The site on this target poses a mixed chemical problem. Most of it is a shallow, largely nonpolar strand surface of valine, alanine, threonine and proline, which offers few deep pockets and rewards side chains that fit closely. Around it lie aspartates and exposed loop backbone, which call for charge or hydrogen bonding. A binder has to satisfy both without burying a polar group unpaired.

The target is the head-tail joining protein from Nitrospirillum, possibly one domain of it, and the binder is a nanobody. All structures and outcomes here come from computation, not measurement, and real binding may differ. Residues are numbered sequentially along each chain.

Target sequence: MPDVFDVALDALYADPNMACDGVYTPDGGAPVAVRVVWAQPDRDFSSSNGGGVTARATIARIRTSELPAAARGAALVVDGVPYQVDKPTQPGKRRREWHLELSPL

Starting nanobody, the first baseline: QVQLQESGGGLVQPGGSLRLSCAASGSTVRIYAIGWYRQVPGKERELVATILDIGIKFFADSARGRFTISRGNAKNTVYLQMNNLKPEDTAVYYCWSLIREGSWKVTWGQGTQVTVSS

Predicted complex (target, then binder):
């Protein structure tokens, strides 16, 4: 049976208002077409004190069903704009998504 | 190292067309993406269109339906065909490319002026 959380997650990525097209290219590997949802790093730690306003993470969410592996040093082009993957993580016990910290290229 | 040279800019009347060219030279490294940004003075650069080496294309909403992007027969040249031009398309258009030389790098051209005015 489909997991209701997986169904809801897939619906988020299918929504053209919530997700956009991307291409993930591993270092030395073949590009993979993916859907990307921008995560909001609302934990802007600078806002609690003002002193940390110097950095805001750009985080892309990609389902593990589309991207089984992710690594630092890959390129990710989202809506035609290139980024480098700085830090991949898989939050939560379900591990249904990659969270990729990006720096702009 | 890769060098990019834009050409094809100029003055055109509203409703007209221009074709911009971006020629890449100087290295045999693989070019993973080539695209176009534009900039109006005092504003940030904005994406116009991107084409990947695998043929996938991206367009900004402002360009969709009016502009097309293609790769030339010589493989190192990319064209931006701009149709039904409007005064708000007036900007400096920059070509950029994504390459891998030890690390991912973006290279920018010098820019070509497009002016849409009667």
């Amino acid at each position: 049976m489909p997991d209701v959380f997986d169904v809801a997650l897939d619906a988020l990525y299918a929504d053209p208002n919530m997700a956009c097209d991307g291409v993930y290219t591993p270092d030395g590997g073949a590009p993979v077409a993916v859907r990307v949802v921008w995560a909001q790093p609302d934990r802007d730690f600078s806002s609690s004190n003002g002193g940390g306003v110097t950095a805001r993470a750009t985080i892309a969410r990609i389902r593990t069903s589309e991207l089984p592996a992710a690594a630092r040093g890959a390129a990710l082009v989202v809506d035609g704009v290139p980024y480098q993957v700085d830090k991949p993580t898989q939050p939560g016990k379900r591990r249904r998504e990659w969270h990729l910290e990006l720096s702009p290229l | 190292q890769v060098q990019l040279q834009e050409s094809g800019g100029g003055l055109v009347q509203p409703g007209g067309s221009l074709r911009l060219s971006c020629a890449a030279s100087g290295s045999t490294v693989r070019i993973y993406a080539i695209g176009w940004y534009r900039q109006v003075p005092g504003k940030e650069r904005e994406l116009v269109a991107t084409i990947l080496d695998i043929g996938i294309k991206f367009f900004a909403d402002s360009a969709r339906g009016r502009f097309t992007i293609s790769r030339g027969n010589a493989k190192n040249t990319v064209y931006l065909q701009m149709n039904n031009l409007k005064p708000e398309d007036t900007a400096v258009y920059y070509c950029w490319s994504l390459i891998r030389e030890g690390s991912w790098k973006v290279t920018w051209g010098q820019g070509t002026q497009v002016t849409v005015s009667s």

In the starting model, CDR2 covers target residues V23, P31 and G80, while CDR3 reaches P82, D27 and the strand around A74 and A75. Y32 in CDR1 touches T25.

## Trial 1: F58L/W96Y

Two aromatic residues of the binder are edited together. F58, in CDR2, lies against D21, D79 and G80 of the target; W96, in CDR3, covers P82. Predicted affinity falls, and the baseline stays as it was. The model does not settle on a firm placement for the variant, so no new contacts can be read. Both edits give up aromatic surface, which may be the cost, but the pair cannot be separated.

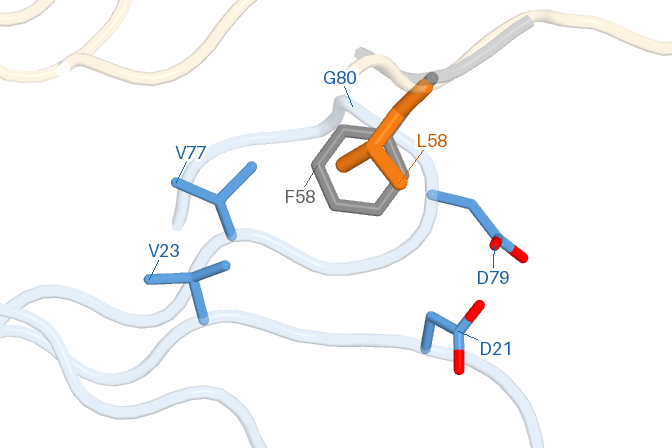
Close-up of F58L, with the old side chain gray, the new one orange and target residues D21, V23, V77, D79 and G80 blue. These views use one predicted model apiece and draw its polar contacts as dashes; some don't hold up in repeat predictions, and the text doesn't count them.

## Trial 2: I54P

I54 is a CDR2 residue whose branched aliphatic side chain rests on target P31. The edit puts a proline there. The variant scores below the baseline, which is kept. Its pose is too uncertain to show what P54 touches. Proline is smaller and stiffens the backbone, so it probably fills the space beside P31 less well.

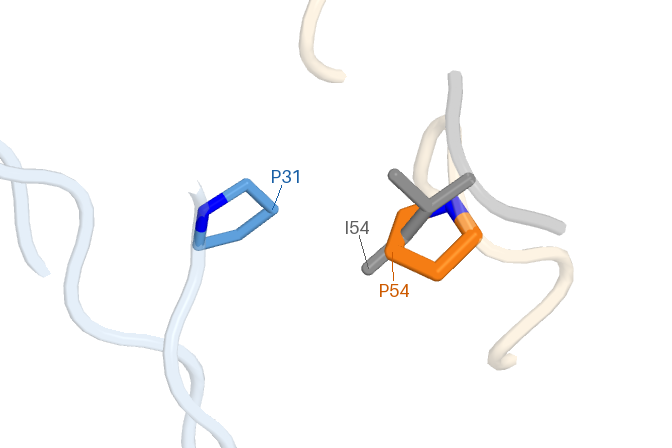
Close-up of I54P beside target residue P31.

## Trial 3: F58N/W104L

F58 again contacts D21, D79 and G80. W104, in CDR3, spreads over T25, A74, A75, Q84 and L105 and hydrogen-bonds to the backbone of G73. The edits make the first residue polar and the second a smaller aliphatic. Predicted binding is about level with the baseline, which does not change.

The binder now sits differently on the target. N58 touches T25 and G28 and hydrogen-bonds to the backbone of P26, G28 and G29, while L104 moves to D21 and A33. New polar contacts may offset the lost aromatic ones, though the shift in pose makes this a loose comparison.

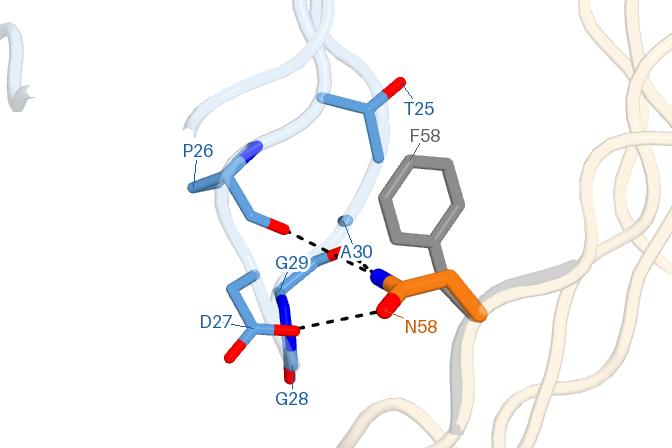
Close-up of F58N, with the old binder laid onto the new pose and target residues T25, P26, D27, G28, G29 and A30 drawn.

## Trial 4: I54P/F58L

Both edits fall in CDR2: I54 with its contact on P31, and F58 with its contacts on D21, D79 and G80. Predicted binding is weaker than the baseline's, so neither edit is carried forward. No dependable contacts emerge for P54 or L58. The pair trims nonpolar surface at two neighboring points, a plausible reason for the loss; I54P also lowers the prediction on its own.

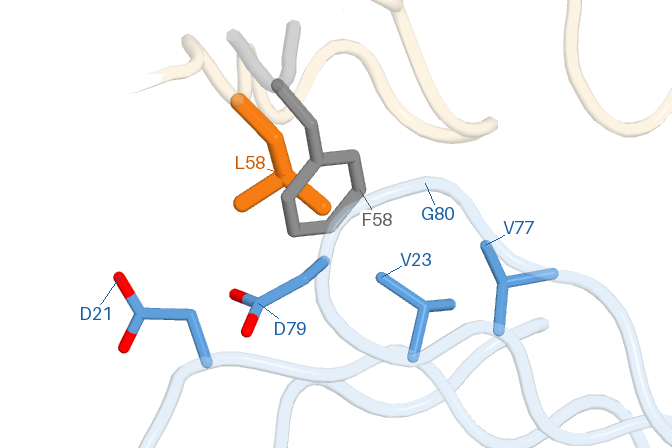
Close-up of F58L near target residues D21, V23, V77, D79 and G80.

## Trial 5: F58M/L98F

F58 becomes a flexible, unbranched methionine, and L98, a CDR3 leucine resting on P82, becomes phenylalanine. The variant scores level with the baseline, which is retained. Neither new side chain keeps a steady contact with the target, and R100 of the binder loses its packing against D27. The contacts do not explain why the score holds.

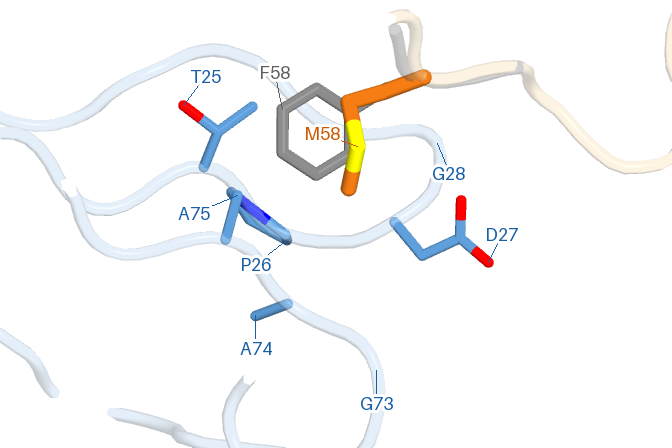
Close-up of F58M, with the old binder laid onto the new pose and target residues T25, P26, D27, G28, G73, A74 and A75 drawn.

## Trial 6: T50S/L98W

T50, in CDR2, touches G80 and hydrogen-bonds to its backbone through the side chain. Serine keeps the hydroxyl but drops a methyl group. At the same time L98, on P82, becomes the much larger tryptophan. Predicted affinity falls, and the baseline stands. The interface is not modelled firmly enough to list new contacts. Tryptophan's bulk may be hard to fit near P82, but T50S could also contribute.

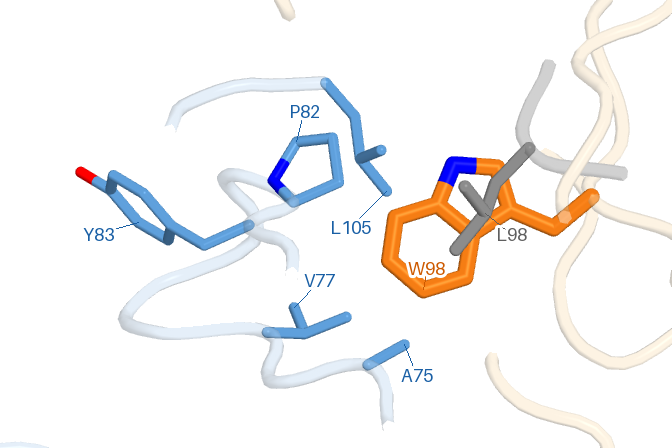
Close-up of L98W near target residues A75, V77, P82, Y83 and L105.

## Trial 7: Y32I/L98F

Y32 is the CDR1 tyrosine that touches T25; isoleucine removes its ring and hydroxyl. L98, on P82, becomes phenylalanine. Predicted binding comes out weaker, and both edits are dropped. The variant has no reliable pose. Losing the tyrosine's aromatic surface and polar group is one possible cause, although L98F is present too.

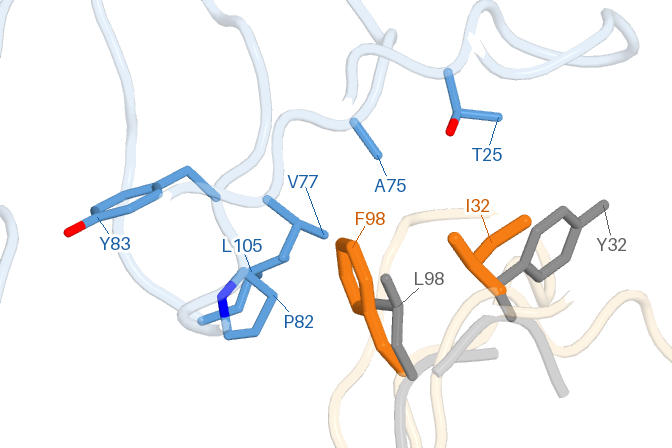
Close-up of Y32I and L98F with target residues T25, A75, V77, P82, Y83 and L105.

## Trial 8: L98Y

Here L98 is edited alone, from a compact aliphatic resting on P82 to a tyrosine. The variant scores below the baseline, which remains in place. Where Y98 would settle is unclear from the model. A larger side chain with a hydroxyl may suit this mostly nonpolar patch poorly.

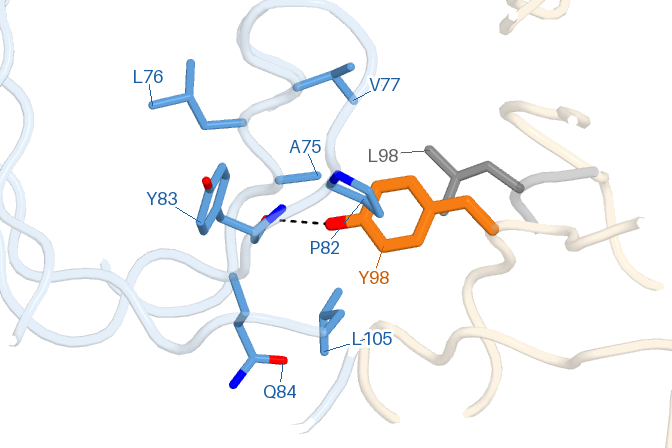
Close-up of L98Y near target residues A75, L76, V77, P82, Y83, Q84 and L105.

## Trial 9: L52F

L52, in the middle of CDR2, touches target V23. Phenylalanine keeps the position nonpolar but makes it larger and aromatic. Predicted affinity rises, and L52F becomes part of the new baseline.

F52 reaches both V23 and V77. Nearby, I56 gains contact with V23, and F58 with G22 and V23; in exchange, L98 loses P82 and W104 loses Q84. The likely benefit is broader nonpolar cover over the two valines.

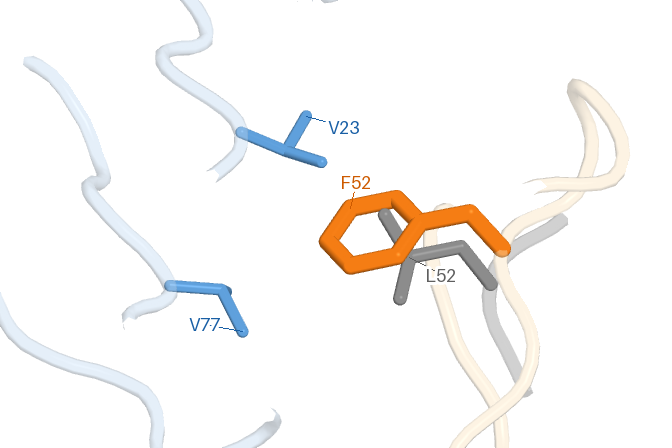
Close-up of L52F against target residues V23 and V77.

## Trial 10: R100V

R100, in CDR3, forms a salt bridge with target D27. Valine is neutral, nonpolar and shorter. Predicted binding is weaker, so the baseline keeps its arginine. V100 has no steady contact with the target. The loss fits the removal of the only partner that the binder offers to the charge of D27.

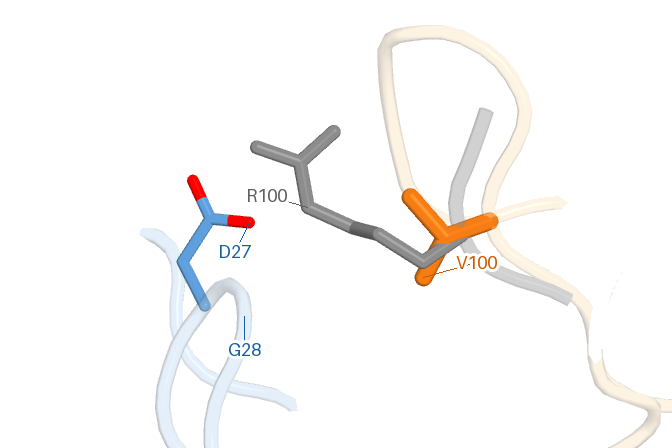
Close-up of R100V near target residues D27 and G28.

## Trial 11: F58L/V106D

In the current baseline F58 touches D21, G22, V23, D79 and G80, and V106, late in CDR3, touches P82 and L105. The edits shrink the first and put a negative charge at the second. Predicted affinity falls sharply, and the baseline is unchanged. No trustworthy pose is available. An aspartate facing proline and leucine would be poorly matched, which may account for much of the drop, but F58L is not ruled out.

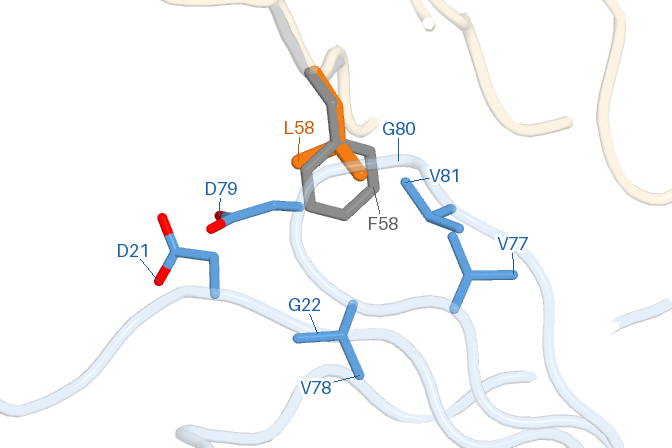
Close-up of F58L laid onto the earlier design's pose, with target residues D21, G22, V77, V78, D79, G80 and V81.

## Trial 12: I54W

I54 still rests on P31. This edit replaces it with the largest aromatic side chain. The variant scores far below the baseline, and isoleucine stays. The model gives no firm position for W54. Tryptophan is probably too bulky for the space that isoleucine fills.

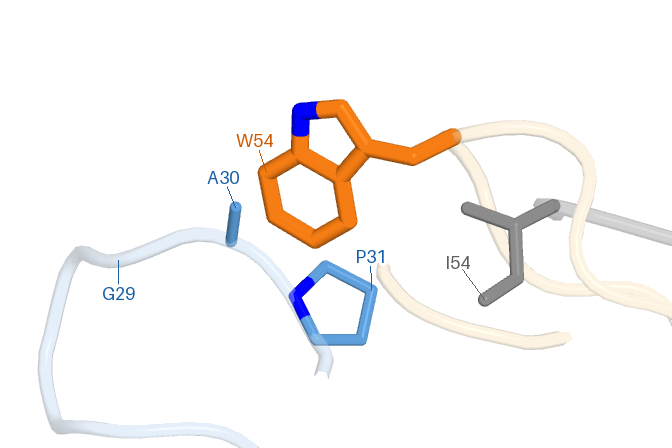
Close-up of I54W near target residues G29, A30 and P31.

## Trial 13: I34T/W104F

I34, in CDR1, has no steady contact with the target. W104 covers T25, A74, A75 and L105 and hydrogen-bonds to the backbone of G73. The edits introduce a small polar residue and a smaller aromatic one. Predicted binding is stronger, and both edits enter the baseline.

T34 still makes no steady contact. F104 keeps T25, A74 and A75, adds P26 and D27, and gives up L105 and the hydrogen bond to G73. A more compact ring may fit this shallow surface better, though I34T could share in the gain.

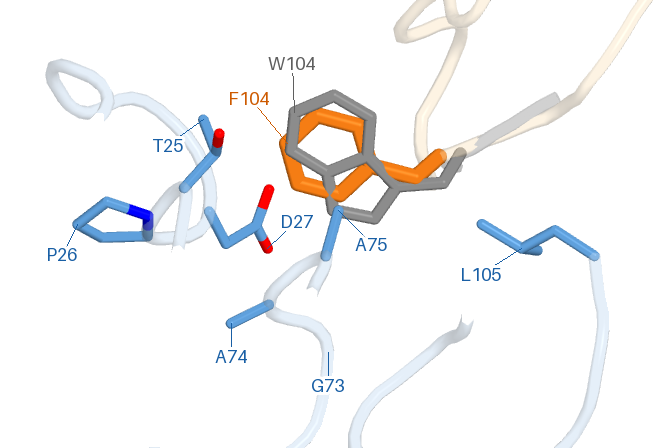
Close-up of W104F near target residues T25, P26, D27, G73, A74, A75 and L105.

## Trial 14: R100N

The edit replaces R100, with its salt bridge to D27, by the shorter, neutral asparagine. Predicted affinity is essentially unchanged, and the baseline keeps R100. N100 hydrogen-bonds to D27, so a polar contact probably compensates for the lost charge pairing.

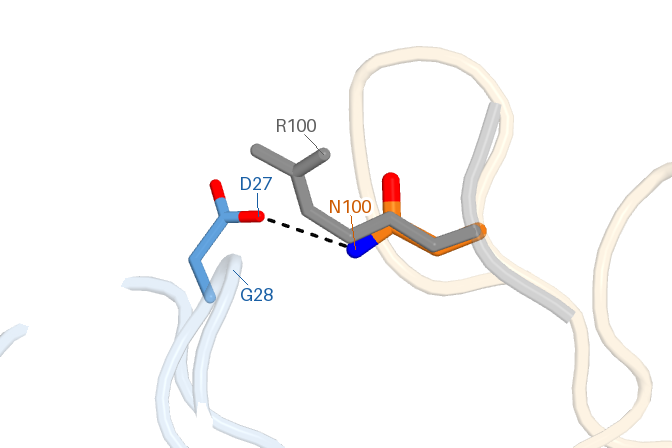
Close-up of R100N near target residues D27 and G28.

## Trial 15: R100N/S103R

R100N appears again, now with S103R. S103 lies in CDR3 without a steady target contact, and the edit gives it a long, positively charged side chain. The variant scores above the baseline, and both edits are carried forward.

N100 makes its hydrogen bond to D27, while R103 shows no steady contact. Because R100N alone leaves the prediction level, the gain appears only once S103R is added. The contacts do not say why; a general attraction between the arginine and the target's nearby acids is possible.

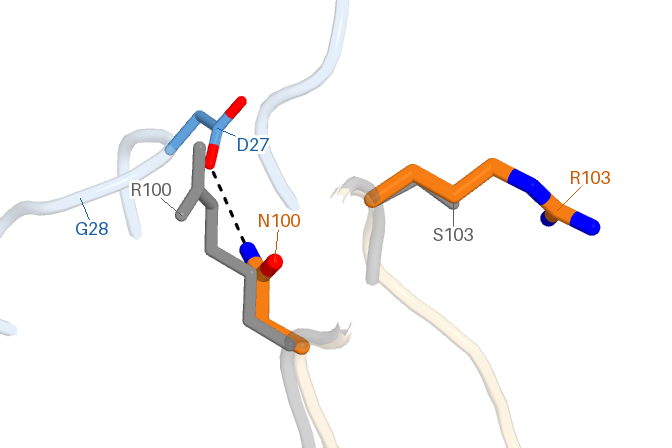
Close-up of R100N, from the R100N/S103R variant, near target residues D27 and G28.

## Trial 16: L98W/F104R

L98 now makes only slight contact with A75, V77 and L105. F104 covers T25, P26, D27, A74 and A75. The edits enlarge the first and replace the second's ring with a charged chain. Predicted binding is far weaker, and the baseline stands. No new contacts can be assigned with confidence. Placing arginine over the alanines would sacrifice nonpolar cover, a likely cost, though L98W may add to it.

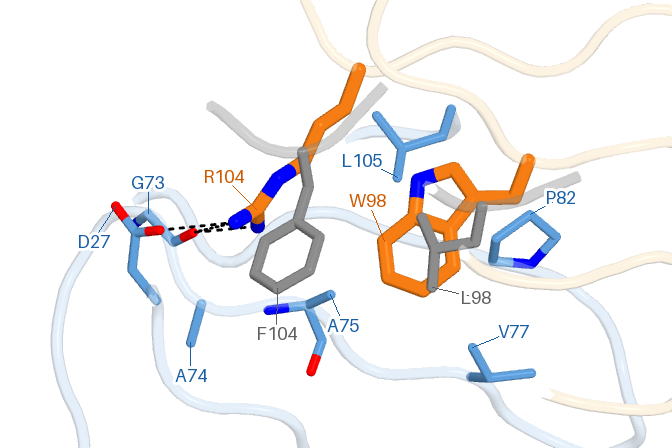
Close-up of L98W and F104R near target residues D27, G73, A74, A75, V77, P82 and L105.

## The final design

The best design is the baseline set in trial 15. It carries L52F, I34T, W104F, R100N and S103R, and its predicted affinity is far above that of the start. Its modelled interface is held with moderate confidence.

Final nanobody sequence: QVQLQESGGGLVQPGGSLRLSCAASGSTVRIYATGWYRQVPGKERELVATIFDIGIKFFADSARGRFTISRGNAKNTVYLQMNNLKPEDTAVYYCWSLINEGRFKVTWGQGTQVTVSS

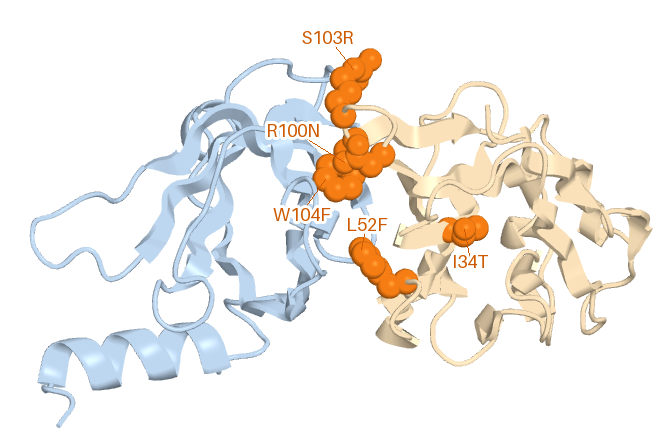
The whole final complex, with the target pale blue, the binder pale orange and the side chains that differ from the start shown as orange spheres.

## What this target wants from a binder

The predictions favor aromatic, nonpolar cover across the strands. Position 52 carries the clearest lesson: phenylalanine, tested alone, spans V23 and V77 better than leucine. At 104, phenylalanine over T25, A74 and A75 belongs to an improved pair, whereas arginine there belongs to a pair that fails badly.

Position 54 favors a mid-sized branched aliphatic against P31, since proline and tryptophan each lower the prediction alone. Position 100 needs a polar partner for D27: arginine and asparagine serve about equally, and valine does not. An arginine at 103 appears helpful alongside N100, for reasons the contacts leave open.

Other positions call for more caution. Leucine at 58 appears only in losing pairs, while asparagine and methionine there hold level in pairs, so phenylalanine is a sensible choice but not a proven need. At 98, leucine is the safest: tyrosine alone is worse, and larger aromatics in pairs never improve the prediction. Y32, T50, W96 and V106 keep their contacts in the final model, but their edits were tested only in combination.

The main things to avoid are a negative charge facing P82 and L105, a positive charge over the alanines, and oversized side chains beside P31.